# Reading an antibody interface on the B5 domain

Near the end of a helix on our target sits a glutamate that draws salt bridges from both chains of the starting antibody. Around it lie hydrophobic side chains, a short loop and a second helix with acidic residues of its own. The target is the B5 domain of the phenylalanine--tRNA ligase beta subunit from Helicobacter pylori, and the binder is an antibody Fv.

Here is the target: LKDRTLTFQLEDITEILGLAVEKEKIQGILKNLGFKVSVKEPNSKPQILEVIAPNFRHDIKTIQDIAEEILRFVGIDNLVS

And here is the starting design: VH: QVQLQESGPGLVKPSETLSLTCTVSGFSSKDASDHWVRQAPGKGLEWLGVIILDNIVLYNTPFTSRLTISVDTSKNQFSLKLSSVTAADTAVYYCARKAYRENLHWGQGTLVTVSS VL: EIVLTQSPDFQSVTPKEKVTITCRASQSVSYFLHWYQQKPDQSPKLLIKHADKLDSGIPSRFSGSGSGTDFTLTINSLEAEDAATYYCQQIYTGSQTFGQGTKLEIK

Modelled complex:
């Protein structure tokens, strides 16, 4: 089985979720879940993220799946007012 | 062609619950963030909340105790209930949907008046 | 809560002039700020997303700039149809907020 690689702009996550998430938080969340995250052009705008899902994460196929993983942490933080 | 339409009573009595439904012709709610925004007559826009990917609901802080947003995926509808209304809740209520790689779509808005 | 303060609240403008509207956030929202136009009796219309990206179908006379706490919407060579109320919106937090609005009228 091959690891699944997804490439997207930071703003794509914002479009899917309807709220922003900082790059560092995205990297931290995904790293803690076992993903590899890299920035292809770290000083460019827009920033391009490359995310490599472990091959046992067969549930990760699209950027929407990545956004849902991120949402679980960001949504919980924002529910506490 | 994506269209959103708000529906519900235009008049609600104080202390009762305001209930609105947004009916969408188009994408499933599982692929979208669905928002409610209101505007009191002559005033600015006020964001109420969102349901994201048919999953997480976020509310504007002042409304957390009174507002419920829900979705019925089988009918491609999402709804708003605002409890314990007062005259301050009189407004035009808009629904809006944003899906990935799609334009933001708004309903035309519906005026809800809170009055005895 | 992040408060967005627009300036000015109201401006009477002459066609063909350059118009600048500002939005100041009470804390950084990075570049996660949108601009909307709303004409009387109409739904809001998205103009600028992520501070400086023109939404599809929006005339090029509209532009946005800024990041952090200070943002600007510019209308280069105002047209009569641009008379409207303009709002900024931050989407940085889960409790999103709009600015109070800036109303533009034609002299």
């Amino acid at each position: 089985l091959k690891d699944r690689t997804l490439t997207f702009q930071l703003e794509d996550i914002t479009e899917i979720l309807g709220l922003a998430v900082e790059k560092e938080k995205i990297q931290g969340i995904l790293k803690n879940l076992g993903f590899k995250v890299s920035v292809k052009e770290p000083n460019s705008k827009p920033q391009i993220l490359e995310v490599i899902a472990p091959n046992f994460r067969h549930d990760i196929k699209t950027i929407q799946d990545i956004a849902e993983e991120i949402l679980r942490f960001v949504g919980i933080d924002n529910l506490v007012s | 062609q994506v269209q959103l339409q708000e529906s519900g009573p235009g008049l609600v009595k104080p202390s009762e619950t305001l209930s609105l439904t947004c009916t969408v012709s188009g994408f499933s709610s599982k692929d979208a963030s669905d928002h409610w925004v209101r505007q009191a007559p002559g005033k600015g826009l006020e964001w109420l909340g969102v349901i994201i990917l048919d999953n997480i609901v976020l509310y504007n802080t002042p409304f957390t105790s009174r507002l419920t947003i829900s979705v019925d995926t089988s009918k491609n509808q999402f709804s708003l209930k605002l409890s314990s209304v007062t005259a301050a809740d009189t407004a035009v209520y808009y629904c809006a949907r944003k899906a990935y790689r799609e334009n933001l779509h708004w309903g035309q808005g519906t005026l809800v008046t809170v009055s005895s | 809560e992040i408060v967005l303060t627009q300036s000015p609240d109201f401006q009477s403008v002459t066609p063909k002039e350059k118009v600048t509207i500002t939005c100041r956030a009470s804390q950084s929202v990075s570049y996660f700020l949108h601009w909307y136009q709303q004409k009387p009796d109409q739904s809001p219309k998205l103009l600028i997303k992520h501070a400086d990206k023109l939404d599809s179908g929006i005339p090029s006379r509209f532009s946005g700039s800024g990041s952090g706490t200070d943002f600007t919407l510019t209308i280069n060579s105002l047209e009569a149809e641009d008379a409207a109320t303009y709002y900024c919106q931050q989407i940085y937090t889960g409790s999103q907020t709009f600015g109070q609005g800036t109303k533009l009228e034609i002299k």

Nothing here comes from a lab measurement: structures and outcomes alike are computed predictions.

H: and L: mark the binder's heavy and light chains, each numbered sequentially rather than by an antibody scheme. Target residues, such as that glutamate, Glu15, take no prefix. Each mutant is made from, and compared with, the best design so far, which we call the template.

## Around Glu15 and the neighbouring loop

We begin with H:I52Y, H:K98Q and L:Q96E together, and predicted binding is far weaker. In the template, H:Ile52 rests against Leu17 and Leu71, H:Lys98 pairs with Glu15, and L:Gln96 hydrogen-bonds to the Gly18 backbone. The mutant cannot be placed reliably on the target. Added bulk, a lost positive charge and a new negative one could each contribute.

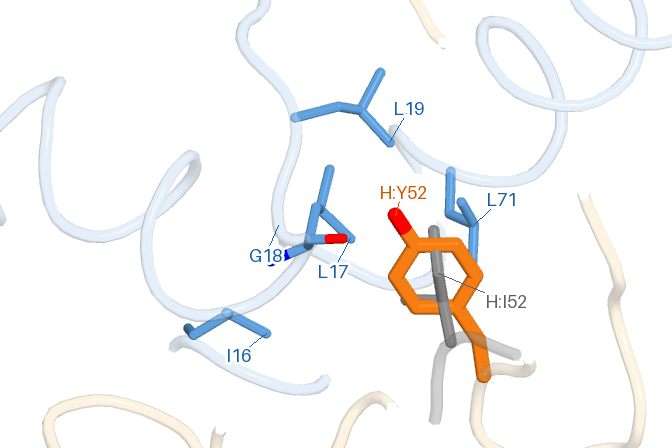
H:I52Y is laid onto the earlier pose near Leu17, Leu19 and Leu71, with the old side chain gray, the new one orange and target residues blue. Each close-up shows one of several predicted models, with close polar atoms joined by dashes; the description keeps to bonds found in a majority of the models.

The light-chain mutant L:F32V, L:K53Y and L:Q96F ranks far lower. Beforehand, L:Phe32 covers Thr14 and Ala20, L:Lys53 only grazes Glu11 and Pro46, and L:Gln96 bonds to Gly18. Phenylalanine cannot make that side-chain hydrogen bond, but the new pose is too uncertain to show which change matters.

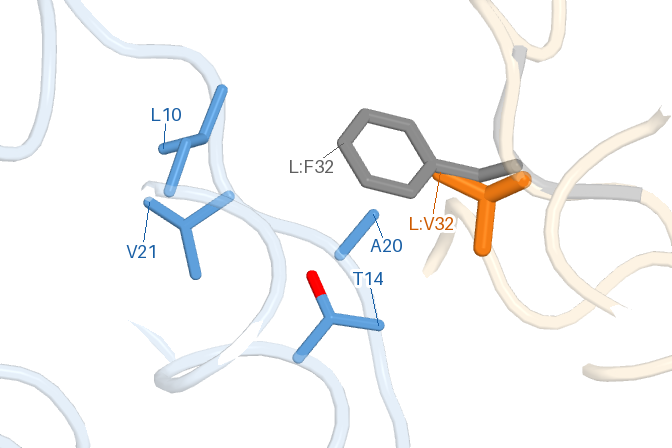
L:F32V is laid onto the earlier pose beside Leu10, Thr14, Ala20 and Val21.

H:Y100N, alone in CDR-H3, gives a far poorer predicted binder. The tyrosine lies across Asp12, Ile16 and Ile63, and with asparagine no trustworthy pose emerges. A small polar side chain probably cannot replace the ring's broad surface. The starting design remains our template.

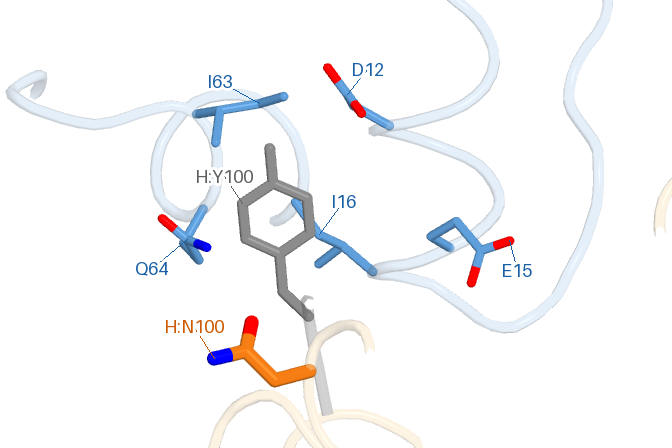
H:Y100N is shown with Asp12, Glu15, Ile16, Ile63 and Gln64.

## The Leu19 and Val74 patch, and the heavy-chain rim

With H:D54R and L:T93P, predicted binding is stronger. Neither aspartate nor arginine at H:54 holds a lasting contact here. L:Thr93 only brushes Leu19, whereas proline settles against Leu19 and Val74, and H:Ile52 now reaches Leu19 too. Better hydrophobic contact is a plausible reason, though the changes are not separated. Both enter the template.

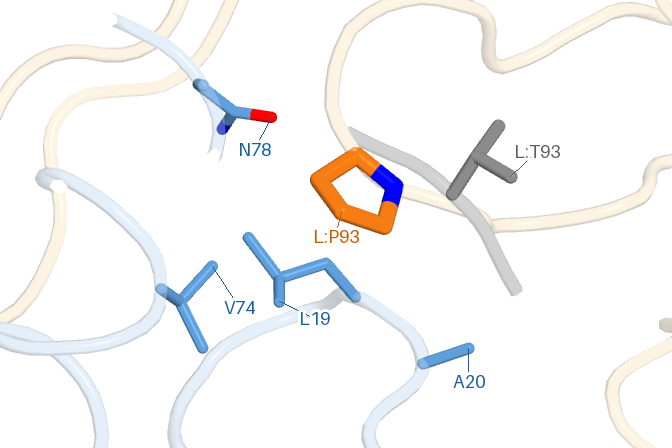
L:T93P is shown with Leu19, Ala20, Val74 and Asn78.

H:A32Y leaves the ranking about the same. Alanine is at the edge of contact with Ile16, and tyrosine finds no consistent partner, so the ring seems to add little. We keep the template.

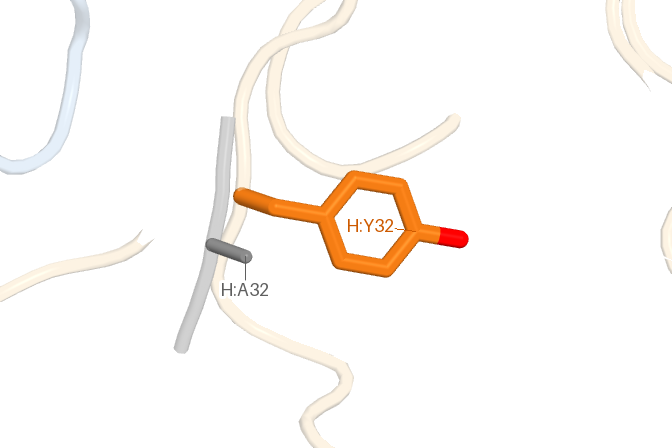
H:A32Y is shown with no target residue close enough to draw.

Combining L:F32M with L:P93F is predicted to weaken binding. Methionine keeps the contact with Ala20 but gives up Thr14. Phenylalanine at L:93, although larger than proline, loses Val74 and only skims Leu19. Either loss could explain the result.

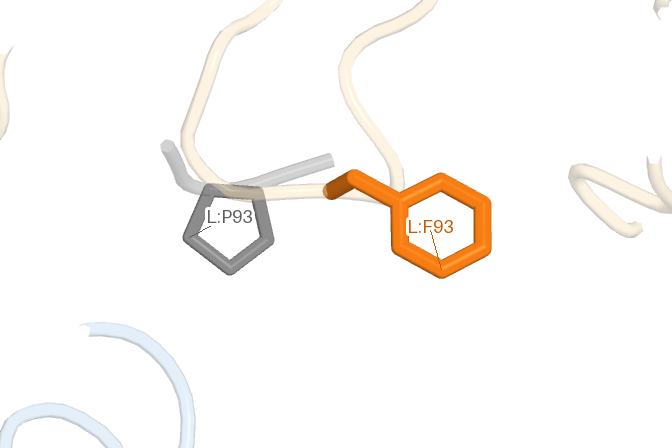
L:P93F is shown with the old binder laid onto the new pose and no target residue close enough to draw.

L:P93D by itself ranks lower. Proline's fit against Leu19 and Val74 dwindles to a glancing contact with Leu19, and the salt bridge from L:Lys49 to Glu15 disappears. A carboxylate probably sits poorly beside this hydrophobic patch, so proline stays.

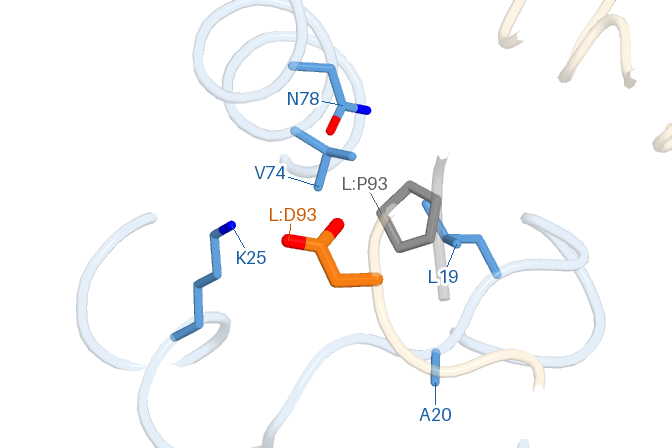
L:P93D is shown with Leu19, Ala20, Lys25, Val74 and Asn78.

## The helix bearing Glu68

H:I52T, in CDR-H2, makes a better predicted binder. Isoleucine touches Leu17, Leu19 and Leu71; threonine instead lies against Glu68 and hydrogen-bonds to it. Nearby, H:Ser33 gains a hydrogen bond to the Ile16 backbone, and H:Arg54 a salt bridge to Asp65. These polar gains apparently outweigh the costs: H:Leu53 leaves Glu68, and H:Asp31 comes close to that like charge. Threonine joins the template.

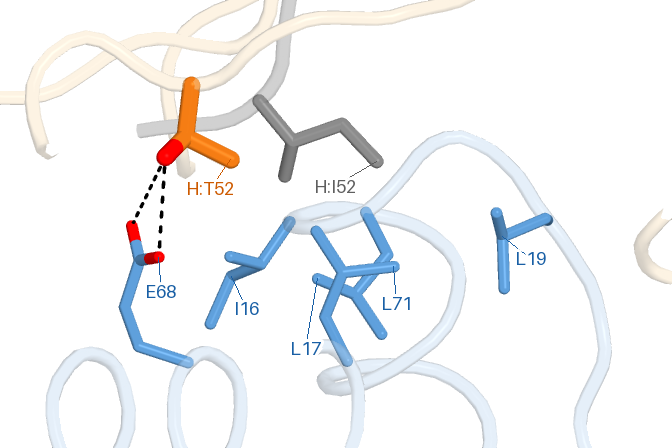
H:I52T is shown with Ile16, Leu17, Leu19, Glu68 and Leu71.

Now take H:R54L, H:K98L and L:P93S, which together rank far lower. Leucine at H:54 trades salt bridges with Asp65 and Glu68 for nonpolar contact with Ile16, Ala67 and Glu68. Leucine at H:98 gives up the Glu15 salt bridge, and serine at L:93 only grazes Gly18 and Leu19, where proline meets Leu19, Ala20 and Val74. The pose shifts as well. Removing positive charges from an acidic site is a likely cause, but this mutant cannot apportion blame.

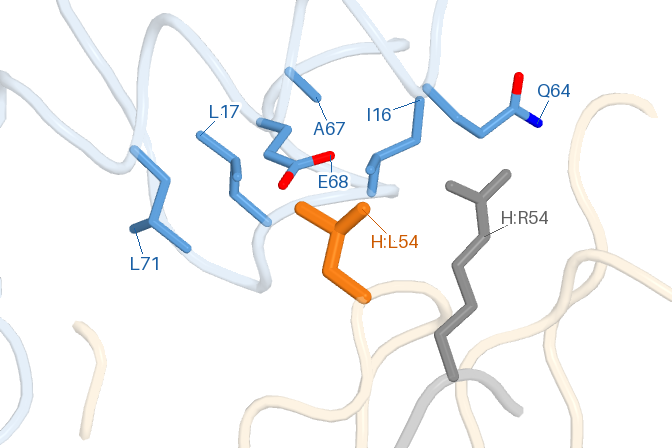
H:R54L is shown near Ile16, Ala67 and Glu68, with the old binder laid onto the new pose.

H:D31Y, H:A32Y and H:L53R together are predicted to strengthen binding. Tyrosine at H:31 removes the negative charge near Glu68, keeps contact with Gln64 and adds Thr62. Position H:32, previously unengaged, makes a backbone hydrogen bond to Gln64. Arginine at H:53 hovers near Asp65 and Glu68, where leucine has no lasting contact. Elsewhere, H:Arg54 pairs with Asp59, and H:Ser33 bonds backbone to backbone with Ile16.

Improved charge matching may be the reason. H:A32Y was neutral alone on an earlier template, and its share here is unknown. All three changes carry forward.

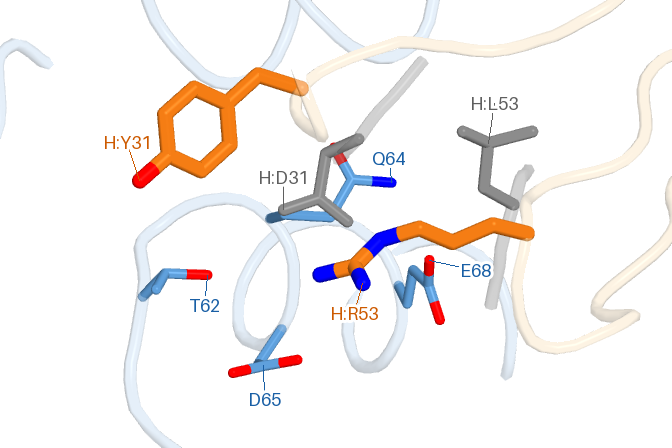
H:D31Y and H:L53R are shown with Thr62, Gln64, Asp65 and Glu68, with the old binder laid onto the new pose.

## The backbone from Ile16 to Ala20, and its flanks

For L:I91L, predicted binding is essentially unchanged. Both isomers lean on Leu19 and Ala20 and make the same main-chain hydrogen bond to Ala20. Gains elsewhere, such as H:Tyr31 against Ile16 and Ile63, seem to offset losses, including the bond from L:Gln96 to Gly18. Isoleucine stays.

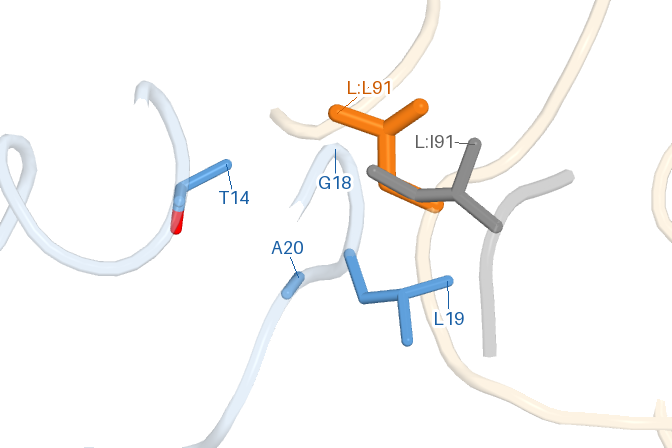
L:I91L is shown with Thr14, Gly18, Leu19 and Ala20.

The pair H:T52N and H:R53D yields a poorer predicted binder. Asparagine bonds to the Leu17 backbone in place of threonine's partner, Glu68, and aspartate loses even arginine's faint contacts. The pose moves, and CDR-H1 loses its backbone bonds to Gln64 and Ile16. Both the missing Glu68 bond and repulsion from the acidic helix may contribute.

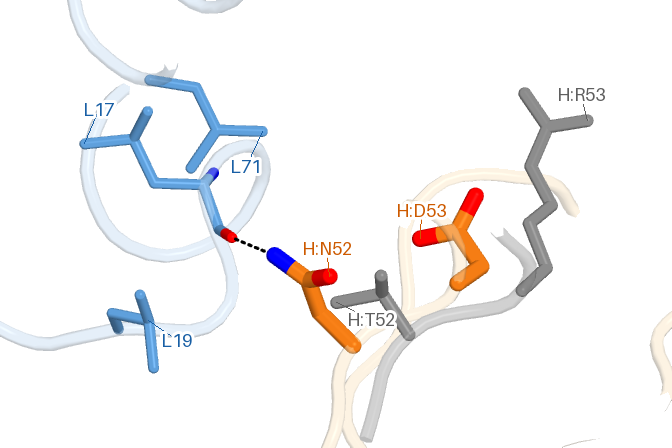
H:T52N and H:R53D are shown with Leu17, Leu19 and Leu71, with the old binder laid onto the new pose.

H:S33K ranks lower. Serine nestles against Leu17 and hydrogen-bonds to the backbones of Ile16 and Leu17. Lysine retains only a bond to the Ile16 backbone, while H:Tyr32 and H:His35 lose their bonds to Gln64 and Leu17. Even on an acidic target, this spot seems too tight for a long positive side chain.

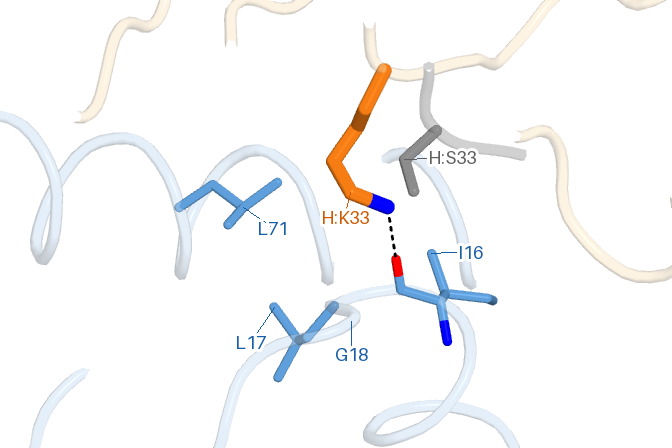
H:S33K is shown with Ile16, Leu17, Gly18 and Leu71.

With H:R53Y, predicted binding is far weaker. Arginine merely skirts Thr62, Gln64, Asp65 and Glu68, and tyrosine only Glu68, so direct contacts do not explain so large a drop. Arginine may help through longer-range attraction, or by supporting CDR-H1, which here loses its Thr62 contact and its backbone bonds to Gln64 and Ile16. The template stands.

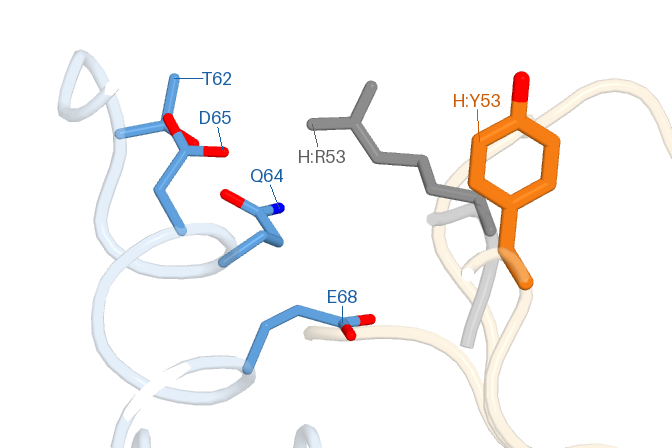
H:R53Y is shown with Thr62, Gln64, Asp65 and Glu68.

L:P93S, this time alone, ranks higher and is kept. Proline's contact with Val74 gives way to a main-chain hydrogen bond with Ala20 and a hydrogen bond to Glu22. Serine offers a backbone NH and a hydroxyl, both absent from proline. Elsewhere, H:Arg101 gains a backbone bond to Glu15.

The starting threonine has those groups too, yet makes neither of serine's bonds, so size or the remodelled surroundings probably matter. The result also suggests that the earlier mutant containing this serine suffered mainly from its heavy-chain changes, although its template was different.

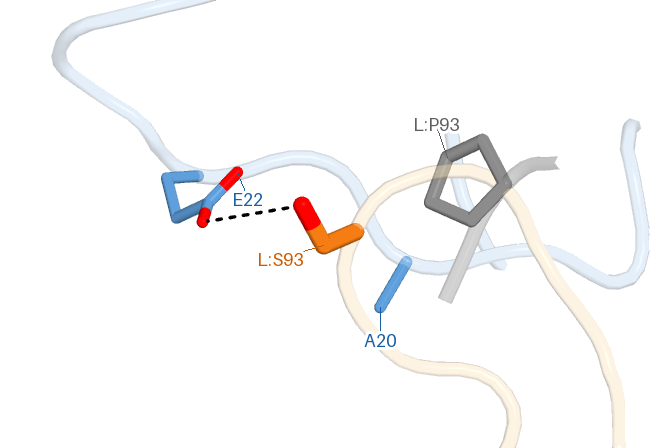
L:P93S is shown with Ala20 and Glu22, with the old binder laid onto the new pose.

## The whole interface

That brings us to the best design overall: VH: QVQLQESGPGLVKPSETLSLTCTVSGFSSKYYSDHWVRQAPGKGLEWLGVITRRNIVLYNTPFTSRLTISVDTSKNQFSLKLSSVTAADTAVYYCARKAYRENLHWGQGTLVTVSS VL: EIVLTQSPDFQSVTPKEKVTITCRASQSVSYFLHWYQQKPDQSPKLLIKHADKLDSGIPSRFSGSGSGTDFTLTINSLEAEDAATYYCQQIYSGSQTFGQGTKLEIK

It carries H:D31Y, H:A32Y, H:I52T, H:L53R, H:D54R and L:T93S. It ranks far higher than the start, and its interface is predicted with confidence.

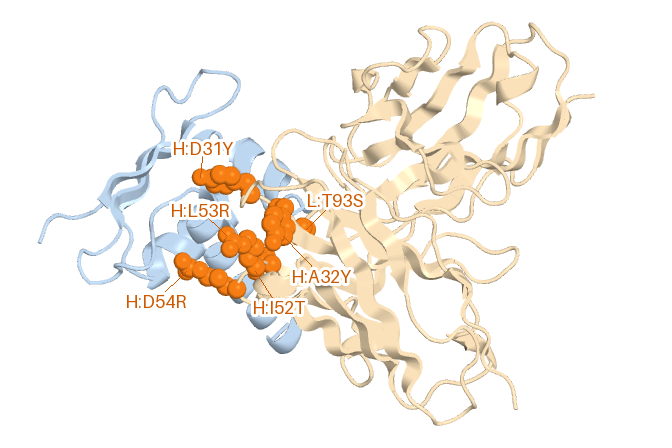
The final complex is shown with the target pale blue, the binder pale orange and side chains that differ from the start as orange spheres.

So what does this target want? The predictions favor positive charge facing its acids: H:Lys98 at Glu15, H:Arg54 at Asp59 and Asp65, and H:Arg53 nearby. They favor small hydroxyl side chains at close quarters: H:Ser33 on the backbone of Ile16 and Leu17, H:Thr52 at Glu68, and L:Ser93 at Ala20 and Glu22. Aromatic rings supply breadth, with H:Tyr100 over Asp12, Glu15 and Ile16, and H:Tyr31 along Thr62 to Gln64. Meanwhile H:Val50, H:Ile56 and H:Leu58, never varied, give Leu71 hydrophobic cover.

The predictions disfavor asparagine at H:100, lysine at H:33, tyrosine at H:53 and aspartate at L:93. On the less direct evidence of combined changes, they also argue against stripping the charge from H:Arg54 or H:Lys98, or replacing L:Phe32 and L:Gln96 beside the target's loop.